# Shaping a minibinder against a Pseudomonas immunity protein

Target, a Pseudomonas immunity protein or one domain of it: MNTIKEIVNNESLEDIVTVFALLRSPPHLDMMIRRHNREAVQHGELEGAYTKLYEAGILVDGEKGLCIKGPNWKAPKFALEKRYT

Starting minibinder, 69 residues: MSLEELVREFLEENREDWESGIDYDDFLLSFFLQYIIADDASNESIREFIELMEEIYEELLEEAEEEDD

Here is the predicted structure of the unmutated complex.
Amino acid sequence: MNTIKEIVNNESLEDIVTVFALLRSPPHLDMMIRRHNREAVQHGELEGAYTKLYEAGILVDGEKGLCIKGPNWKAPKFALEKRYT
Amino acid sequence: MSLEELVREFLEENREDWESGIDYDDFLLSFFLQYIIADDASNESIREFIELMEEIYEELLEEAEEEDD
């Protein structure tokens, strides 16, 4: 089973970005999501999610185009519940 | 065991999976979820994990390609 496919199709975009933006740059994450759920991001929803998370202090800019945990970062429910591990 | 040793061991033990065409991004994110579940992973720990994964994966991939020469 492809765990990424399940996450992309079952979790909110904000929760997805909260975790995976730490690991992949925005263009990479956009491609990953489009591969499994194009409709979730076809109207610029990904950019909106990043904006919301930055404004909330959940993500901040890191190095080389990656985000790092902001002061208000919190693991989303799917990660805390080990739903996909 | 150091983080480097953990990452290397994991990649070596699962070489068949990522060499056989499993998308590296999906593999990496799956492993990242297993590692980062706890809220206590620091930004420095996460950066180190990412660098080690990329570095060791590239090393192992290049070794496999050189063996085909």

The site centered on a hydrophobic patch formed by target Ile4, Val19, Phe20, Leu22, Leu23 and Phe78, which the binder's helix 2 covered with Leu29, Phe32 and Leu33. On one flank, binder Asp23 and Asp25 formed salt bridges with target Arg35 and Arg24, respectively. On the other, helix 3 and the loop before it met a target strand at Ile68 and Lys69.

All structures and outcomes described here are computational predictions, untested by experiment.

## Helix 2 and the loop that follows

The first design, I37A/D39R, ranked about level with the start. Binder Ile37 had only grazed target Ala79, and binder Asp39 had brushed target Lys69, Ala75 and Leu80. Neither replacement found a steady partner, suggesting that these loop side chains contributed little at this stage. The starting sequence remained the current lead.

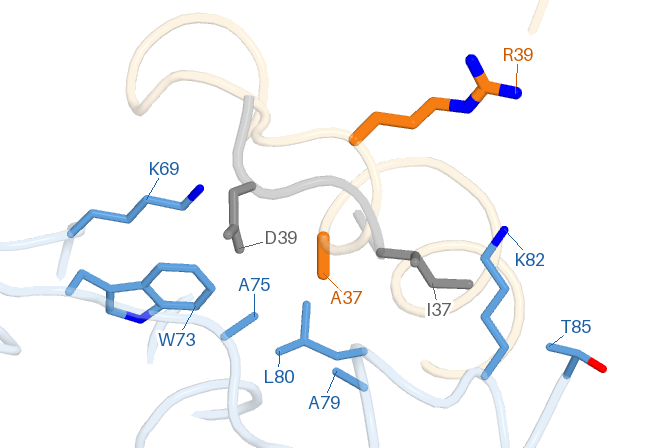
I37A/D39R near target Lys69, Ala75, Ala79 and Leu80, with old side chains in gray, new ones in orange and target residues in blue. These views use one predicted model apiece and draw its polar contacts as dashes; some don't hold up in repeat predictions, and the text doesn't count them.

F32V/I46T brought a large predicted loss. Binder Phe32 had covered target Val19, Leu22 and Leu23, while binder Ile46 lay against target Leu22 and Lys69. The mutant could not be placed reliably on the target. Shrinking both side chains probably removed too much nonpolar surface, though their effects could not be separated.

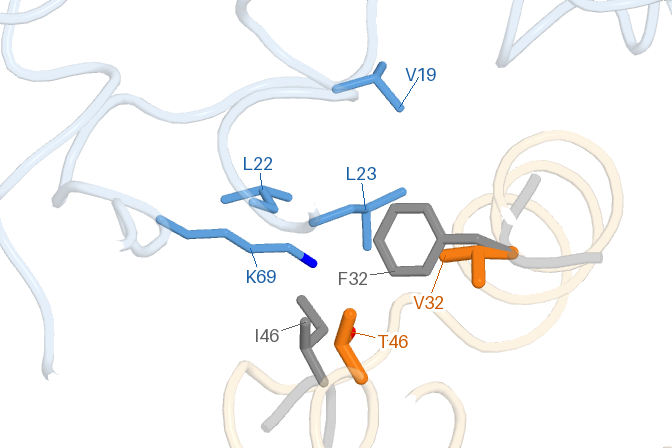
F32V/I46T with target Val19, Leu22, Leu23 and Lys69.

With D26N/F32I/A41Q, predicted binding was weaker. Binder Asn26 still touched target Ile4 but lacked the aspartate's hydrogen bond to target Asn2. Binder Ile32 reached only target Leu23, and binder Gln41 preserved the backbone hydrogen bond to target Lys69. The changes at positions 26 and 32 therefore seemed the likelier causes.

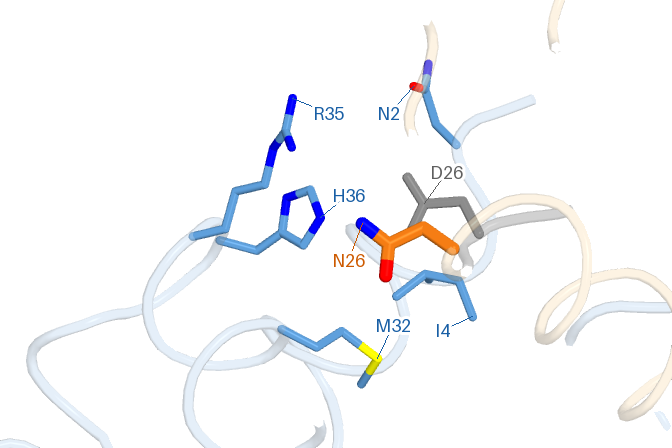
D26N with target Asn2, Ile4, Met32 and Arg35.

L29E/I50M left the ranking essentially unchanged and was set aside. Binder Glu29 kept the leucine's packing partners and added salt bridges to target Arg24 and Arg35, while binder Met50 extended to target Leu66. However, binder Asp23 lost its own bridge to that same Arg35, and some packing disappeared elsewhere, so gains and losses may have canceled.

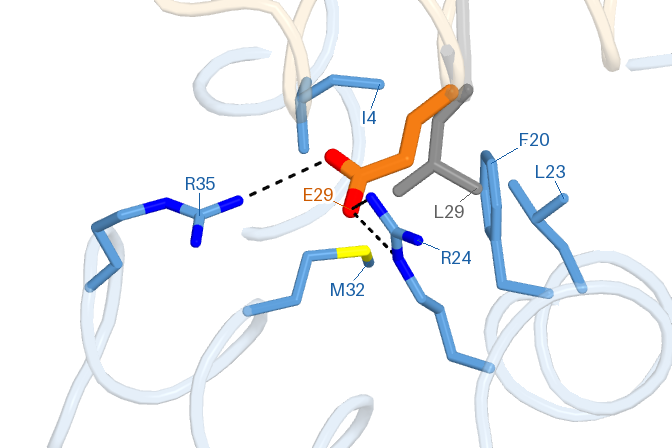
L29E among target Ile4, Phe20, Leu23, Arg24, Met32 and Arg35.

A41V was predicted to boost binding greatly and became the current lead. Valine made the same backbone hydrogen bond to target Lys69 as alanine had, so local contacts did not explain the gain. Farther away, binder Asp25 gained a hydrogen bond to target His28, and binder Asp26 bonded to the backbone of target Thr3 and Ile4. The β-branched valine may have restricted the loop and altered how helix 2 sat.

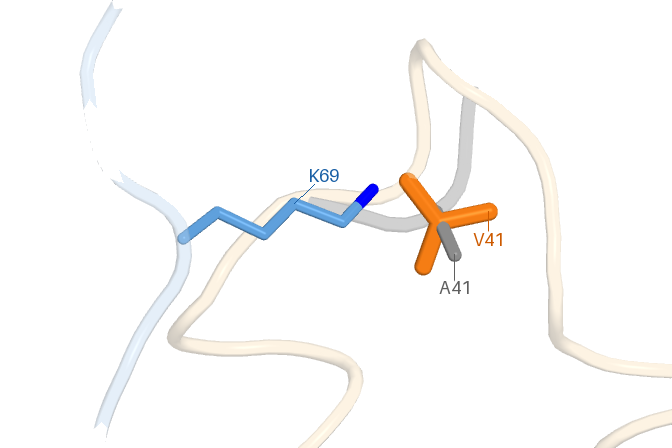
A41V beside target Lys69.

Added to that lead, L29V/Q34E ranked far better, and both mutations were carried forward. Binder Val29 touched target Ile4 and Phe20, as leucine had in the preceding lead. Binder Glu34 stayed against target Thr85 and gained a backbone hydrogen bond to target Lys82. A compact residue might seat the helix more comfortably, and an acid might suit the nearby lysine, but neither mutation was tested alone on this lead.

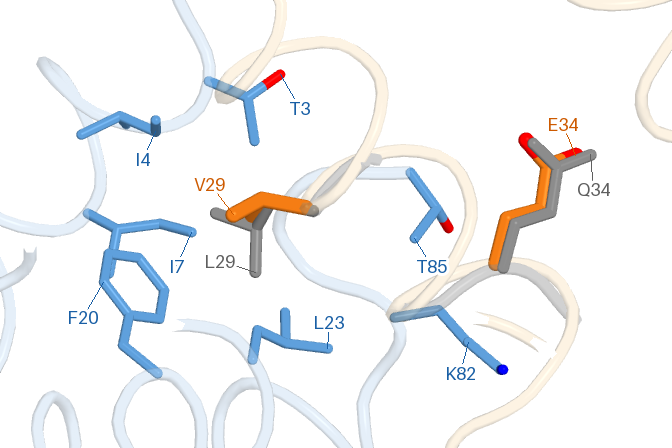
L29V/Q34E with target Ile4, Phe20, Lys82 and Thr85.

## The polar flanks

S2T/D39S/N43D made no appreciable difference to predicted binding and was not kept. Binder position 2 had no steady target contact with either residue. Binder Ser39 gave up the aspartate's hydrogen bonds to target Lys69 and Ala75, and the backbone bonds to target Lys82 also vanished, apparently at little net cost. Binder Asp43, similar in shape to asparagine, retained the hydrogen bond to the backbone of target Lys69.

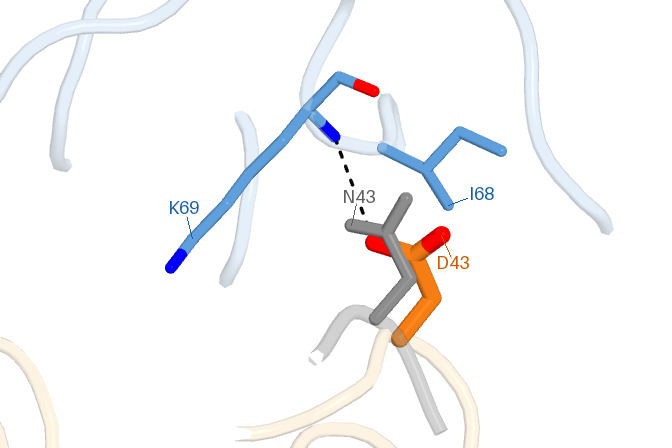
N43D beside target Ile68 and Lys69.

D23W/D26M/L28G was predicted to diminish binding sharply. Binder Trp23 lost the salt bridge to target Arg35, and binder Gly28 had no side chain to rest on target Leu23. Binder Met26 could not replace the aspartate's hydrogen bonds to the backbone of target Thr3 and Ile4. Glycine also tends to destabilize helices, so any of these mutations could have contributed.

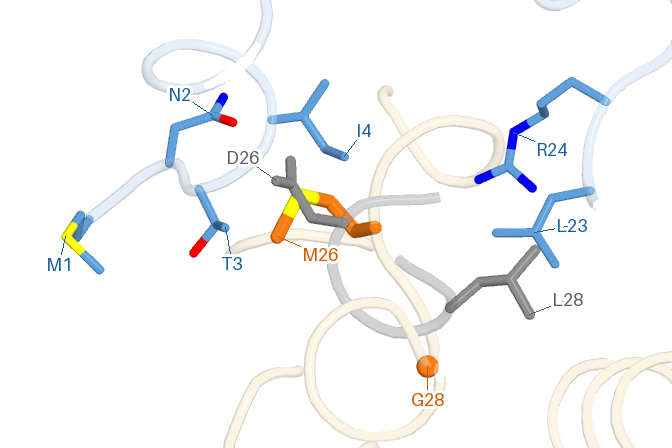
D26M/L28G with target Met1, Thr3, Ile4 and Leu23.

The N43Y design ranked far worse than the current lead. Binder Tyr43 still met target Ile68, but it neither packed against target Lys69 nor bonded to its backbone. Because the aspartate variant had kept that bond and held its rank, a short polar side chain appeared to suit this strand.

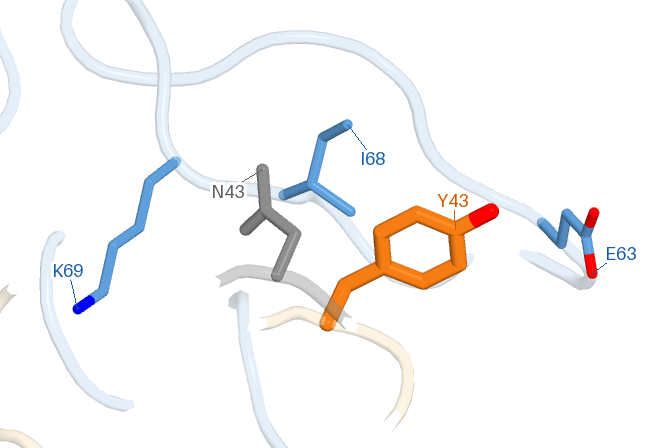
N43Y with target Glu63, Ile68 and Lys69.

## The faces of helices 2 and 3

V29Y produced a large predicted loss. Where valine had touched target Ile4 and Phe20, tyrosine spread across target Thr3, Ile7, Val19, Phe20 and Phe78. Meanwhile, binder Asp25 lost its bond to target His28, and binder Asp26 and Phe27 left target Met1. The ring probably displaced the start of helix 2, showing how extra contacts at one position can cost others.

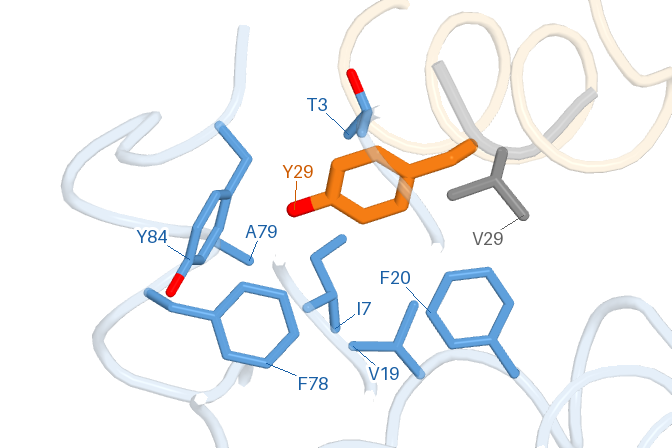
V29Y among target Thr3, Ile7, Val19, Phe20 and Phe78.

I36M was neutral in the ranking, and the lead stood. Neither isoleucine nor methionine made lasting contact with the target from this end of helix 2, which plausibly explained the tolerance.

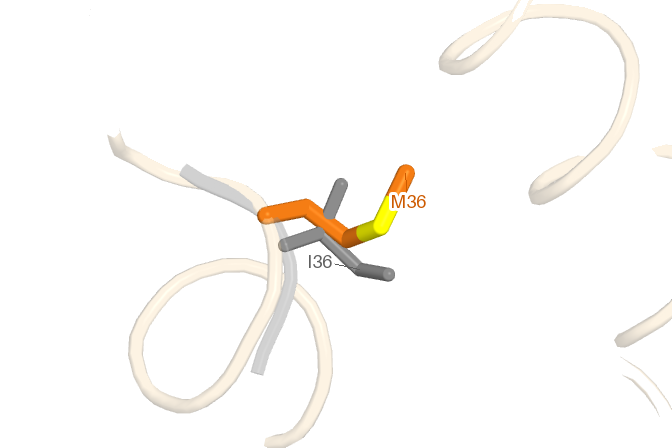
I36M, with no target residue close enough to be drawn.

Predicted binding was much weaker with I46A. Binder Ile46 had rested against target Lys69, whose long aliphatic stem offers a surface for nonpolar packing. Alanine made no steady contact, and binder Asp39 lost its backbone bond to the same lysine. This single mutation suggested that position 46 needed hydrophobic bulk, consistent with the earlier F32V/I46T result.

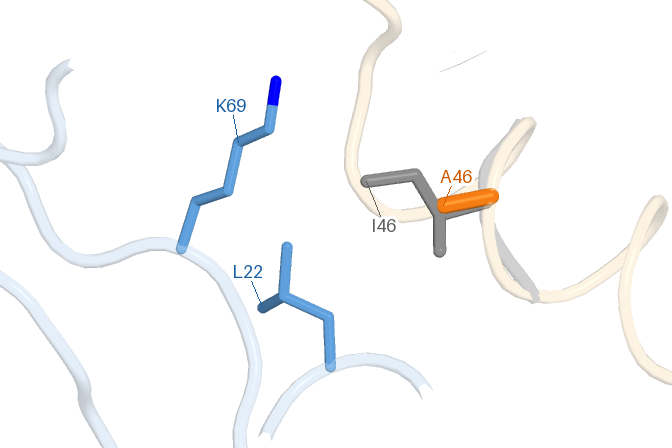
I46A with target Leu22 and Lys69.

N43W ranked far worse. Tryptophan only skimmed target Ile68 and lost the asparagine's packing and hydrogen bond at target Lys69. Across the interface, binder Asp25 and Asp26 also shed contacts. As with tyrosine, a bulky ring seemed unable to stand in for a small, well-placed polar group.

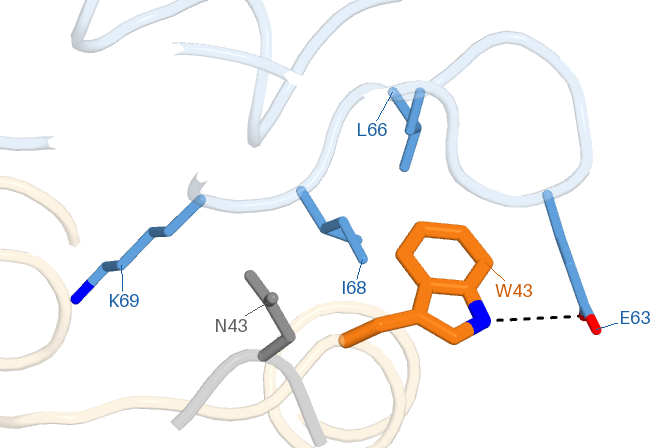
N43W near target Glu63, Leu66, Ile68 and Lys69.

V29L/V41A, which restored two starting residues, was predicted to diminish binding greatly. Binder Leu29 reached target Leu23 and Met32 in addition to the valine's partners, and binder Ala41 kept the backbone bond to target Lys69. Yet binder Asp26 lost its hold on target Met1 and Thr3. Binder Glu34 was still present, so it evidently could not sustain the lead's rank without at least one of the valines.

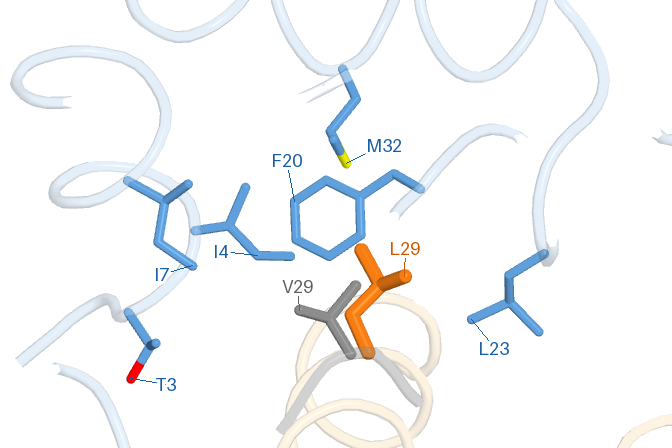
V29L among target Ile4, Phe20, Leu23 and Met32.

For L33F/E34Y/E51L, the predicted loss was large. Binder Phe33 added target Ile7, Val19 and Phe20 to the leucine's contact with target Phe78, and binder Tyr34 stayed on target Thr85. Both positions lost their backbone bonds to target Lys82, while binder position 51 remained out of contact. Those bonds had disappeared without penalty in S2T/D39S/N43D, so crowding by the rings was perhaps the better explanation.

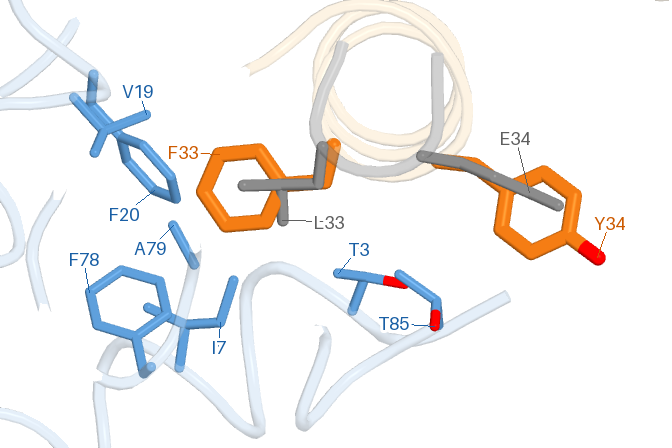
L33F/E34Y with target Ile7, Val19, Phe20, Phe78 and Thr85.

## Helix 2 and the loop that precedes it

D23H/L28M/L61R ranked better and became the current lead. Binder Met28 kept the leucine's contact with target Leu23 and also lay along target Arg24. Binder His23 gave up the salt bridge to target Arg35, and binder position 61 had no steady partner before or after. The flexible methionine's longer reach was a plausible source of the gain, but no design isolated it.

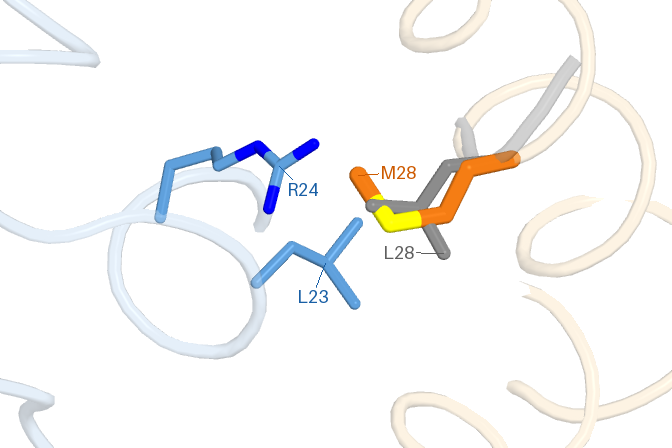
L28M beside target Leu23 and Arg24.

On this lead, F32V made predicted binding much weaker. The phenylalanine had spanned target Val19 and Leu23, whereas valine reached only the latter. Binder Asp25 acquired a salt bridge to target Arg35 but lost its bond to target His28. Together with the earlier valine and isoleucine variants, this suggested that smaller, branched side chains could not cover the patch.

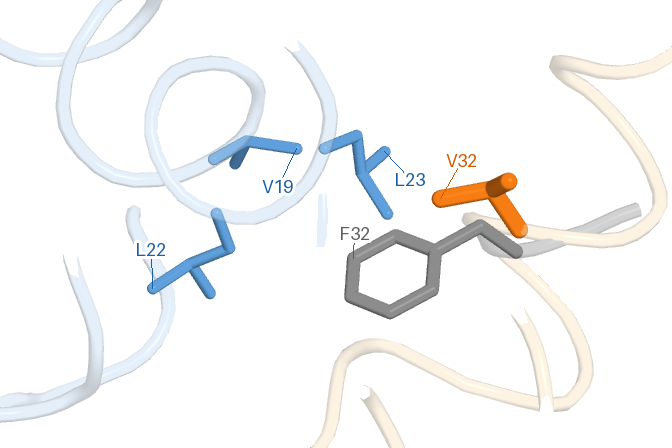
F32V with target Val19, Leu22 and Leu23.

F27Y ranked far worse than the current lead. Binder Phe27 had leaned on target Met1, but tyrosine found no steady partner. Binder Asp26 also lost its contact with that methionine and its bonds to the backbone of target Thr3 and Ile4. The added hydroxyl may have been hard to accommodate, unsettling the target's N-terminal segment.

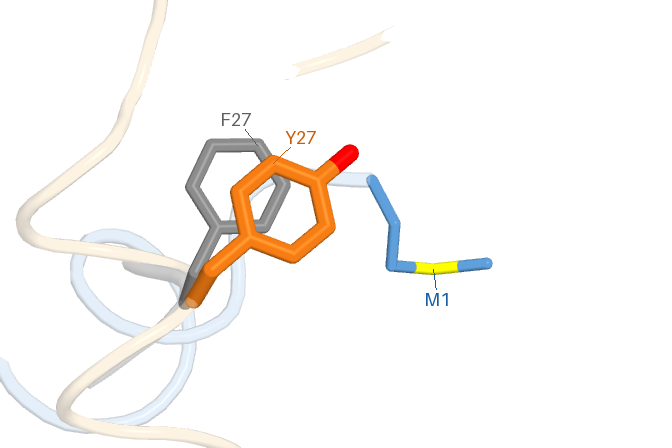
F27Y beside target Met1.

## The interface as a whole

The best design carried D23H/L28M/L29V/Q34E/A41V/L61R. It ranked far better than the start, and its interface was predicted with confidence.

Final sequence: MSLEELVREFLEENREDWESGIHYDDFMVSFFLEYIIADDVSNESIREFIELMEEIYEELREEAEEEDD

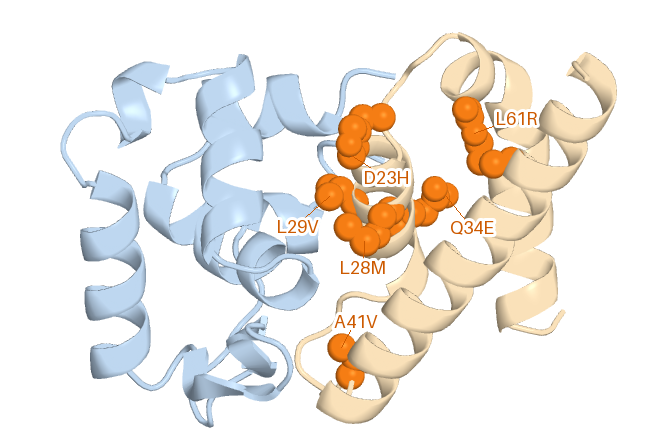
The final complex, with the target in pale blue, the binder in pale orange and side chains that differ from the start as orange spheres.

The predictions favored a binder whose helix 2 matched the hydrophobic patch in size as well as chemistry. That meant a large aromatic Phe32 over target Val19 and Leu23, a compact Val29 against target Ile4 and Phe20, and a nonpolar Phe27 on target Met1. Binder Met28, Leu33 and Glu34 belonged to the favored arrangement, although their support came only from combined mutations.

At the flanks, the predictions favored short polar side chains bonded to the target's backbone: binder Asp26 at target Thr3 and Ile4, and asparagine or aspartate at binder position 43 facing target Lys69. They also favored hydrophobic bulk at binder position 46 and valine at position 41 in the loop. Binder Asp25 paired with target Arg24 and His28 but was never varied.

The changes to avoid, by these predictions, were shrinking binder positions 32 or 46, placing large rings at 29 or 43, and adding a hydroxyl to the ring at 27.